# Shaping a minibinder against a Marinobacter tail protein

The target is a tail protein from Marinobacter sp.

Target sequence: MIYTATITTSKNTALAALKHTVLNVTKGLVYKVEFYFPSGSAGLMGLAVFDGLFQLWPSTVGEFFASDDETISFDDMYLKEAAPYQLDIYTYNLDDTYDHQAQARVGLVSQDVYMARWLPTMGYDYFVELLNKMAAEQAKMAAEQAAQLQDTPYEWLVKQLEVSE

Starting binder sequence: SSAIEKLKEVAEELKIQLKKTSNPKKQARLIVRMMIIADELEDQIDDPDEKEEFRALAIDHFEEILAIIKKNNDDHHQ

Modelled complex:
């Protein structure tokens, strides 16, 4: 199932005051991600996606996608297993004249509905073992990122990126 | 039907790829790819009896694929 948000970010939206947009999803596996940047922003609008305090896309802490007339498209395998079942989209817009729009698109396979359709009870048990291994890897990645944020708080990193440019 | 033949081709390709990897993330990606393809192929079938045959065969292929994964994962943790 494809979940979408169309986001308009006002002119002069600084990195220190990111716009927060919630994309509601369900429990399941994210398998595809796309970000569409319409023409006109000249790379002045940036977008990143979090799950709470964990930065998902791009996975590099403090980095944002920014483009002009481009769809950034990639595969992933992210298990969304914990409530609240949402993704947190953060945008900035450094254009002093125009608002800019972007669209986020997230492909997710629902764990309770979609998997039950193709994986009967015995097959489901085997797939759950696989998901548990993925959840352990994700928990490790989240712990590593959280430790990095304690040493270099996210606000500090965003502020550093703003100054360095 | 052509949907059943395409499903068989995809399942055989996935079985070959699954024998080459024990990485849980790669295994999950292959299963999800097959789920999406199976769902698209089923939607192309108009006849309800053919849909039921397709669904039964697809479930059989998923069971085979998951048995391969379970064996590979058990061998690596034993």
């Amino acid at each position: 199932m494809i979940y979408t948000a169309t986001i308009t970010t006002s002119k002069n939206t600084a990195l220190a005051a990111l716009k927060h947009t919630v994309l509601n999803v369900t429990k399941g596996l994210v398998y595809k991600v796309e970000f569409y940047f319409p023409s006109g922003s000249a790379g002045l609008m940036g977008l990143a996606v979090f799950d709470g305090l964990f930065q998902l896309w791009p996975s590099t802490v403090g980095e944002f996608f920014a483009s002009d007339d481009e769809t950034i498209s990639f595969d992933d395998m992210y298990l969304k297993e914990a409530a609240p079942y949402q993704l947190d989209i953060y945008t900035y817009n450094l254009d002093d004249t125009y608002d800019h729009q972007a669209q986020a698109r997230v492909g997710l396979v629902s764990q309770d509905v979609y998997m039950a359709r193709w994986l009967p009870t015995m097959g489901y048990d085997y797939f759950v073992e696989l998901l548990n291994k993925m959840a352990a890897e994700q928990a490790k990645m989240a712990a590593e990122q959280a430790a990095q944020l304690q040493d270099t708080p996210y606000e500090w990193l965003v502020k550093q990126l703003e100054v360095s440019e | 039907s052509s949907a059943i033949e395409k499903l068989k081709e995809v399942a055989e390709e996935l079985k070959i790829q699954l024998k080459k990897t024990s990485n849980p993330k790669k295994q999950a990606r292959l299963i999800v790819r097959m789920m999406i393809i199976a769902d698209e192929l089923e939607d192309q079938i108009d006849d309800p009896d053919e849909k039921e045959e397709f669904r039964a065969l697809a479930i059989d292929h998923f069971e085979e694929i998951l048995a391969i994964i379970k064996k590979n994962n058990d061998d690596h943790h034993q």

Every structure and outcome here is a model's prediction, and none has been measured experimentally.

## The edge around target Arg117

The first step swaps binder Asp39 to Ala and Glu42 to Arg. Both helix 2 acids form salt bridges with target Arg117 and lie against target Tyr114 and Trp118, respectively. As a result of these swaps, predicted affinity falls sharply, and the starting design remains the reference. No convincing bound arrangement emerges, probably because Arg117 loses two partners and faces another positive charge.

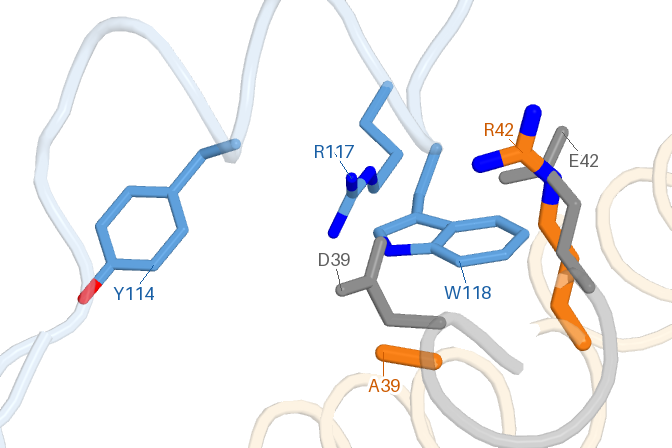
Asp39 to Ala and Glu42 to Arg beside target Tyr114, Arg117 and Trp118, with old side chains gray, new ones orange and target residues blue. Each close-up shows one of several predicted models, with close polar atoms joined by dashes; the text counts only contacts that most of the models share.

## Helix 3 along target Pro120 and Gly123

Next comes Leu66 to Arg, where binder helix 3 rests on target Leu119 and Gly123. This swap likely disfavors complex formation and is dropped. The binder's placement becomes uncertain, suggesting that this nonpolar patch takes poorly to a charge.

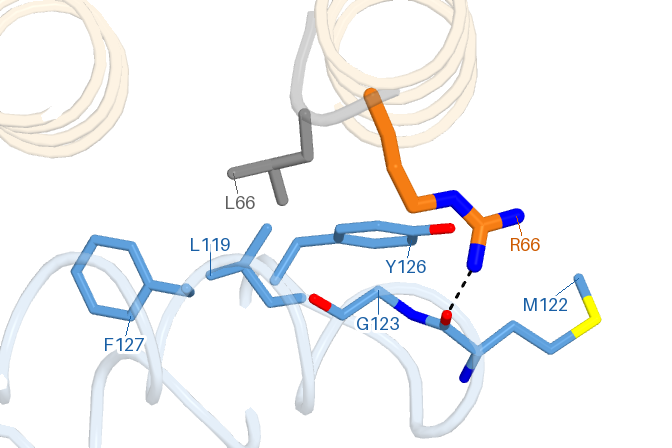
Leu66 to Arg beside target Leu119, Met122, Gly123, Tyr126 and Phe127.

The following step pairs Leu66 to Met, on that same patch, with Ile69 to Leu, at a position lacking a steady target contact. In their presence, modelled binding appears enhanced, and both enter the reference. Met66 gives up target Leu119 but spans Gly123, Tyr126 and Phe127, while Leu69 also reaches Tyr126. Covering those rings may be the benefit, though either swap could be responsible.

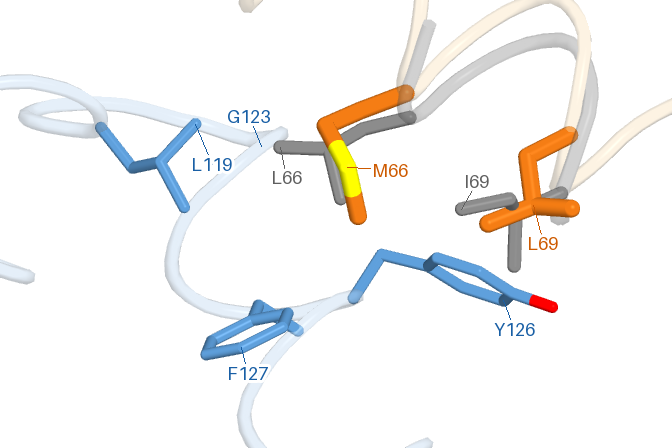
Leu66 to Met and Ile69 to Leu beside target Leu119, Gly123, Tyr126 and Phe127.

Ile59 to Gln changes a helix 3 residue that leans on target Pro120. Should it be adopted, the target is expected to be held about equally tightly, so the reference keeps Ile59. Glutamine leaves the proline and hydrogen bonds to the backbone of target Arg117, plausibly an even trade.

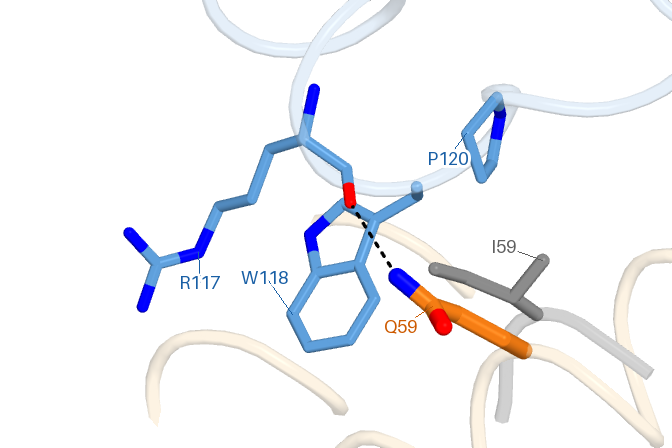
Ile59 to Gln beside target Arg117, Trp118 and Pro120.

## The central face of helix 2

Now Met35 to Phe, Asp49 to Lys and Ile59 to Arg come together. Met35 touches target Met115, Trp118 and Leu119, Ile59 touches target Pro120, and Asp49 has no regular target partner. Predicted affinity increases greatly as a result, and all three join the reference.

Phe35 leaves Met115 but adds target Tyr114 and Phe127, settling among three aromatic rings. Arg59 hydrogen bonds to the target's Arg117 backbone and lies against Trp118, while Lys49 stays out of contact. Aromatic packing and the arginine's double role are both plausible contributors, which this step cannot separate.

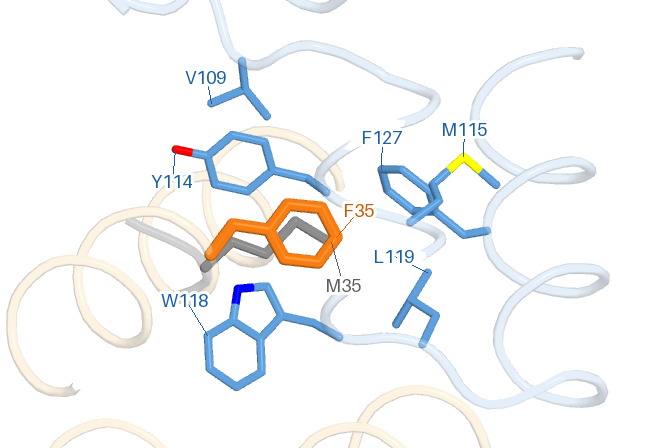
Met35 to Phe beside target Val109, Tyr114, Met115, Trp118, Leu119 and Phe127.

Ala28 to Pro and Phe35 to Val alter, respectively, a contact with target Met77 and Met134 and that aromatic cluster. The pair is predicted to strongly disfavor complex formation and is discarded. The complex has no reliable geometry; proline may distort helix 2, and valine is probably too short to fill the ring's space.

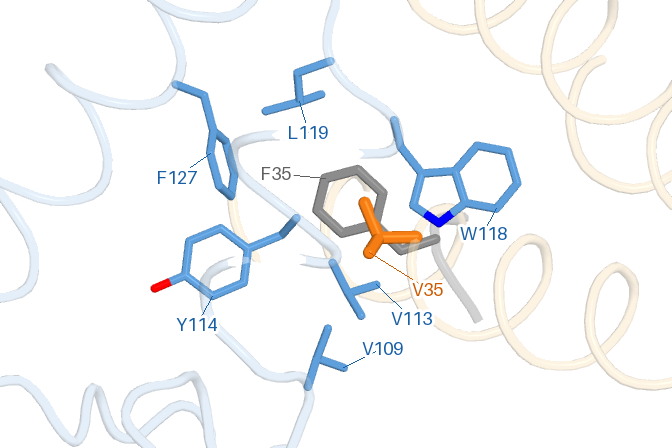
Phe35 to Val beside target Val109, Val113, Tyr114, Trp118, Leu119 and Phe127.

The next swaps are Val32 to Leu, Ala38 to Met and Met66 to Gly. Val32 nestles among target Leu29, Tyr31, Met77 and Val109, Ala38 meets target Trp118, and Met66 now covers target Leu119, Gly123, Tyr126 and Phe127. With these swaps present, modelled binding appears greatly diminished, and the reference stands. The binder cannot be placed with confidence. Crowding at 32 or 38 could be responsible, as could a cavity and a looser helix at 66.

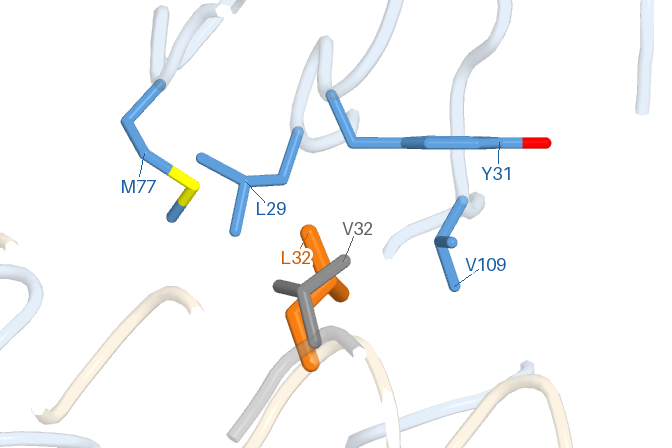
Val32 to Leu beside target Leu29, Tyr31, Met77 and Val109.

Asp39 to Met, Glu42 to Met and Lys70 to Met follow. Asp39 pairs with target Arg117 and hydrogen bonds to Tyr114 and Trp118; Glu42 touches target Trp118, and Lys70 target Tyr126. Should these be adopted, the predicted hold on the target will be far weaker, so none is kept. No dependable binding mode appears. Methionine cannot replace the polar bonds of Asp39, a likely cause, although the other swaps may contribute.

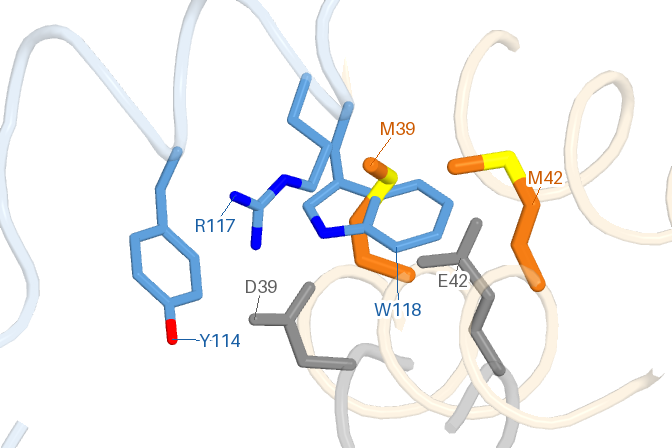
Asp39 to Met and Glu42 to Met, overlaid on the earlier design's pose, beside target Tyr114, Arg117 and Trp118.

## The rings of target Tyr126 and Phe127

This step combines Ile31 to Val with Leu69 to Phe. Ile31 touches target Phe127, and Leu69 lies across target Tyr126 and Leu130. As a result of the pair, computed affinity drops steeply, leaving the reference unchanged. Both new residues keep the same partners, so their contacts do not explain the drop. Elsewhere, binder Lys25 loses its salt bridge to target Asp76 and Gln27 leaves target Leu130, perhaps reflecting a shift of helix 2.

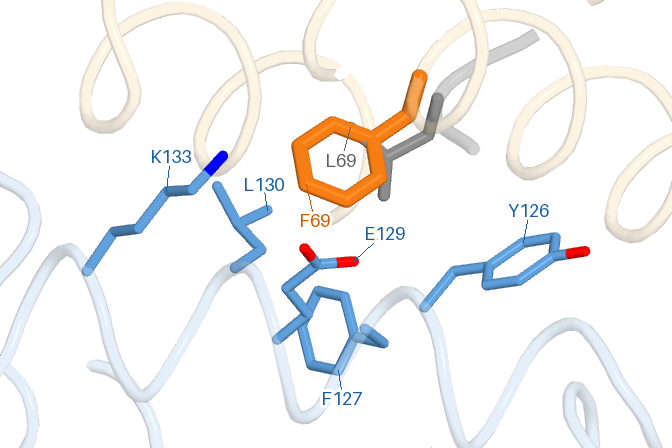
Leu69 to Phe beside target Tyr126, Phe127, Glu129, Leu130 and Lys133.

Met66 to Trp comes with Asn73 to Gln. The methionine touches both target rings, and the asparagine hydrogen bonds to target Lys133. These swaps likely disfavor complex formation heavily, and neither is retained. Trp66 exchanges target Tyr126 for Pro120, while Gln73 turns to target Glu129 and Tyr126, bonding to the latter's backbone. Binder Glu42 and Phe54 part from target Trp118, so the bulky indole may be unseating the binder.

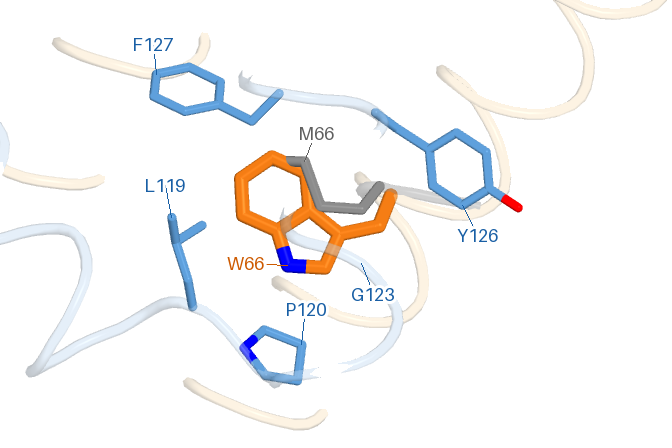
Met66 to Trp beside target Leu119, Pro120, Gly123, Tyr126 and Phe127.

## The middle of helix 3 and neighboring helix 2

His61 to Asp changes a helix 3 position with no persistent target contact. In its presence, predicted binding appears enhanced, and Asp61 joins the reference. The aspartate has no steady partner either, though binder Pro24 now reaches target Glu137 and Arg59 reaches target Pro120. The effect is presumably indirect, and the contacts leave its cause open.

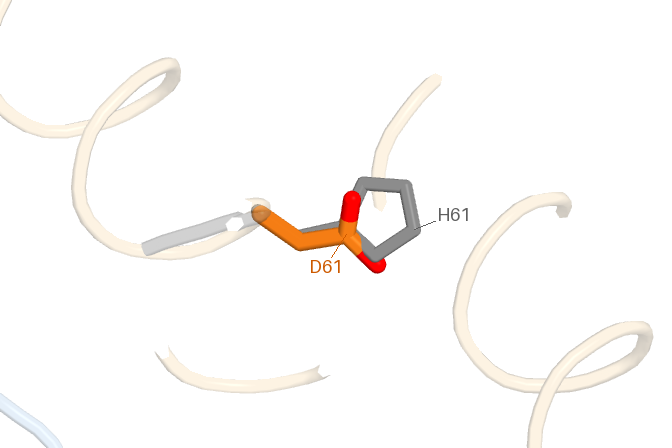
His61 to Asp, with no target residue near enough to draw.

Next are Phe62 to Ile and His77 to Glu. Phe62 sits against target Trp118 and Leu119, whereas binder His77 only grazes target Lys133. Should both be adopted, the target is expected to be held much more weakly, so the reference stays. Each keeps its partners, leaving no clear explanation, though isoleucine may fill the space less well than a broad ring.

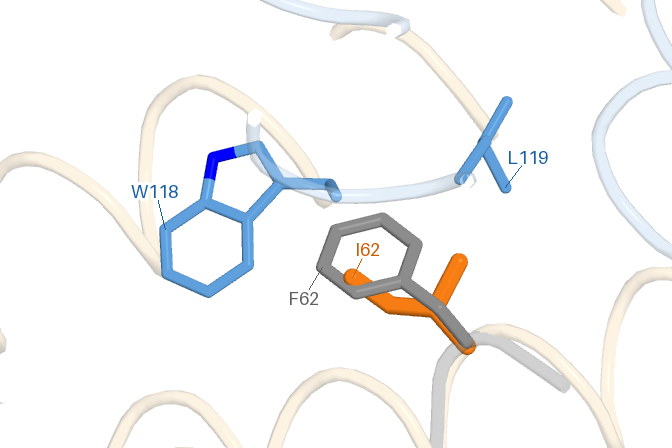
Phe62 to Ile beside target Trp118 and Leu119.

Ile31 to Leu changes just the branching of a helix 2 side chain against target Phe127. Predicted affinity decreases sharply as a result, and Ile31 stays. Leucine still meets Phe127, but binder Asp39 loses its hydrogen bond to target Tyr114, and Pro24 and Val32 leave target Glu137 and Val109, respectively. The exact shape here may govern how the whole helix sits.

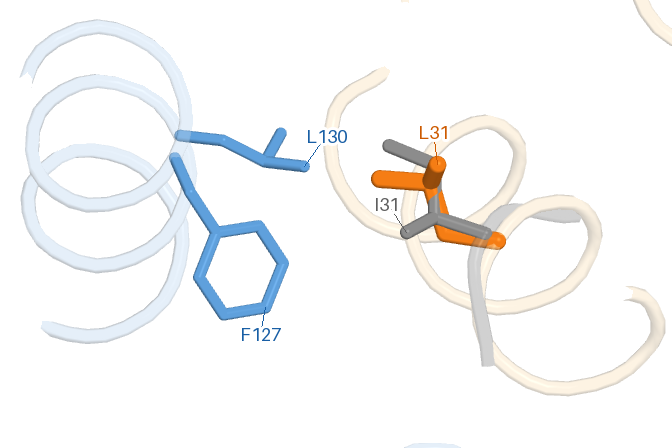
Ile31 to Leu beside target Phe127 and Leu130.

## The target surface from Ala116 to Phe127

Arg59 to Val replaces a residue that hydrogen bonds to the target backbone at Ala116 and Arg117 and lies against Trp118 and Pro120. The swap likely disfavors complex formation and is set aside. Valine keeps only Pro120. Arginine's advantage seems to be combining packing with backbone bonds, where isoleucine, valine and glutamine each supply just one.

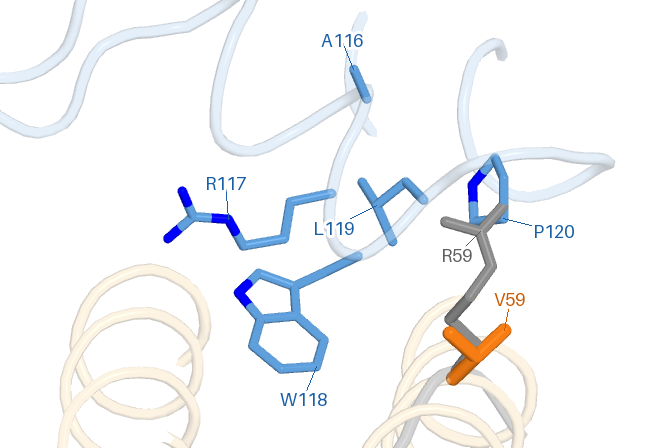
Arg59 to Val beside target Ala116, Arg117, Trp118, Leu119 and Pro120.

Arg29 to Ser and Arg55 to Glu come together. Binder Arg29 rests on target Met77, and Arg55 touches target Trp118 near the similarly charged Arg117. In their presence, modelled binding appears much diminished, and both arginines remain. Glu55 keeps Trp118 and removes the like-charge pairing, but Ser29 only brushes Met77, and several helix 3 contacts disappear. Lost packing may outweigh any relief of repulsion.

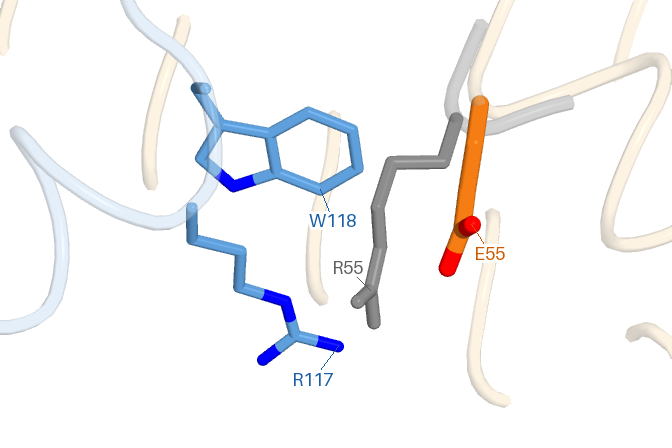
Arg55 to Glu beside target Arg117 and Trp118.

Met66 to Ile revisits the residue spanning target Leu119, Gly123, Tyr126 and Phe127. Should it be adopted, the target is predicted to be held far more weakly, so Met66 stays. Isoleucine reaches only Leu119 and Gly123, as the original leucine does. Methionine probably suits the site by being long, flexible and uncharged, a combination that leucine, isoleucine, arginine, glycine and tryptophan all lack.

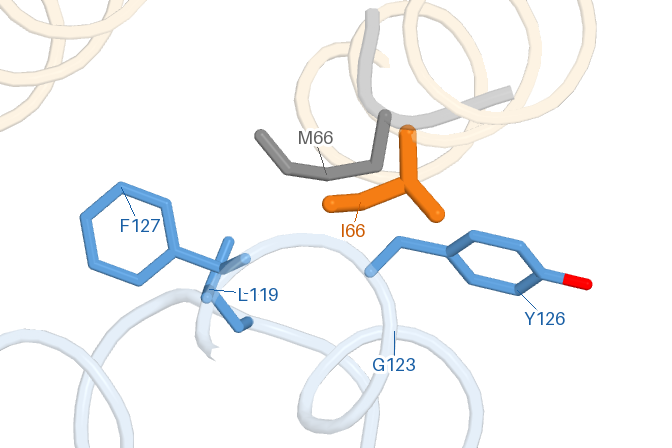
Met66 to Ile beside target Leu119, Gly123, Tyr126 and Phe127.

## The interface as a whole

The best design carries Met35 to Phe, Asp49 to Lys, Ile59 to Arg, His61 to Asp, Leu66 to Met and Ile69 to Leu. Its interface is confidently modelled, and it is predicted to bind far better than the starting design.

Final binder sequence: SSAIEKLKEVAEELKIQLKKTSNPKKQARLIVRMFIIADELEDQIDDPKEKEEFRALARDDFEEIMAILKKNNDDHHQ

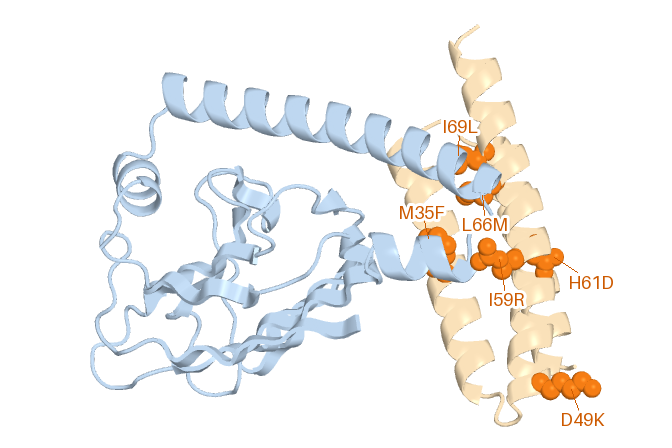
The final complex, with the target pale blue, the binder pale orange and side chains that differ from the start as orange spheres.

The predictions favor a closely fitted nonpolar face over target Trp118, Leu119, Tyr126 and Phe127. Single swaps support isoleucine at binder position 31, flexible methionine at 66, arginine reaching the target backbone from 59 and, for unclear reasons, aspartate at 61. Grouped swaps suggest, less directly, aromatic rings at 35 and 62, compact residues at 28, 32 and 38, leucine at 69, and an acid at 39 facing target Arg117.

They argue against charge or branching at 66 and against reshaping Ile31. Removing the acid at 39, or putting proline or extra bulk into the tight positions of helix 2, also looks risky. On this surface, even a swap that preserves size and hydrophobicity can carry a large predicted cost.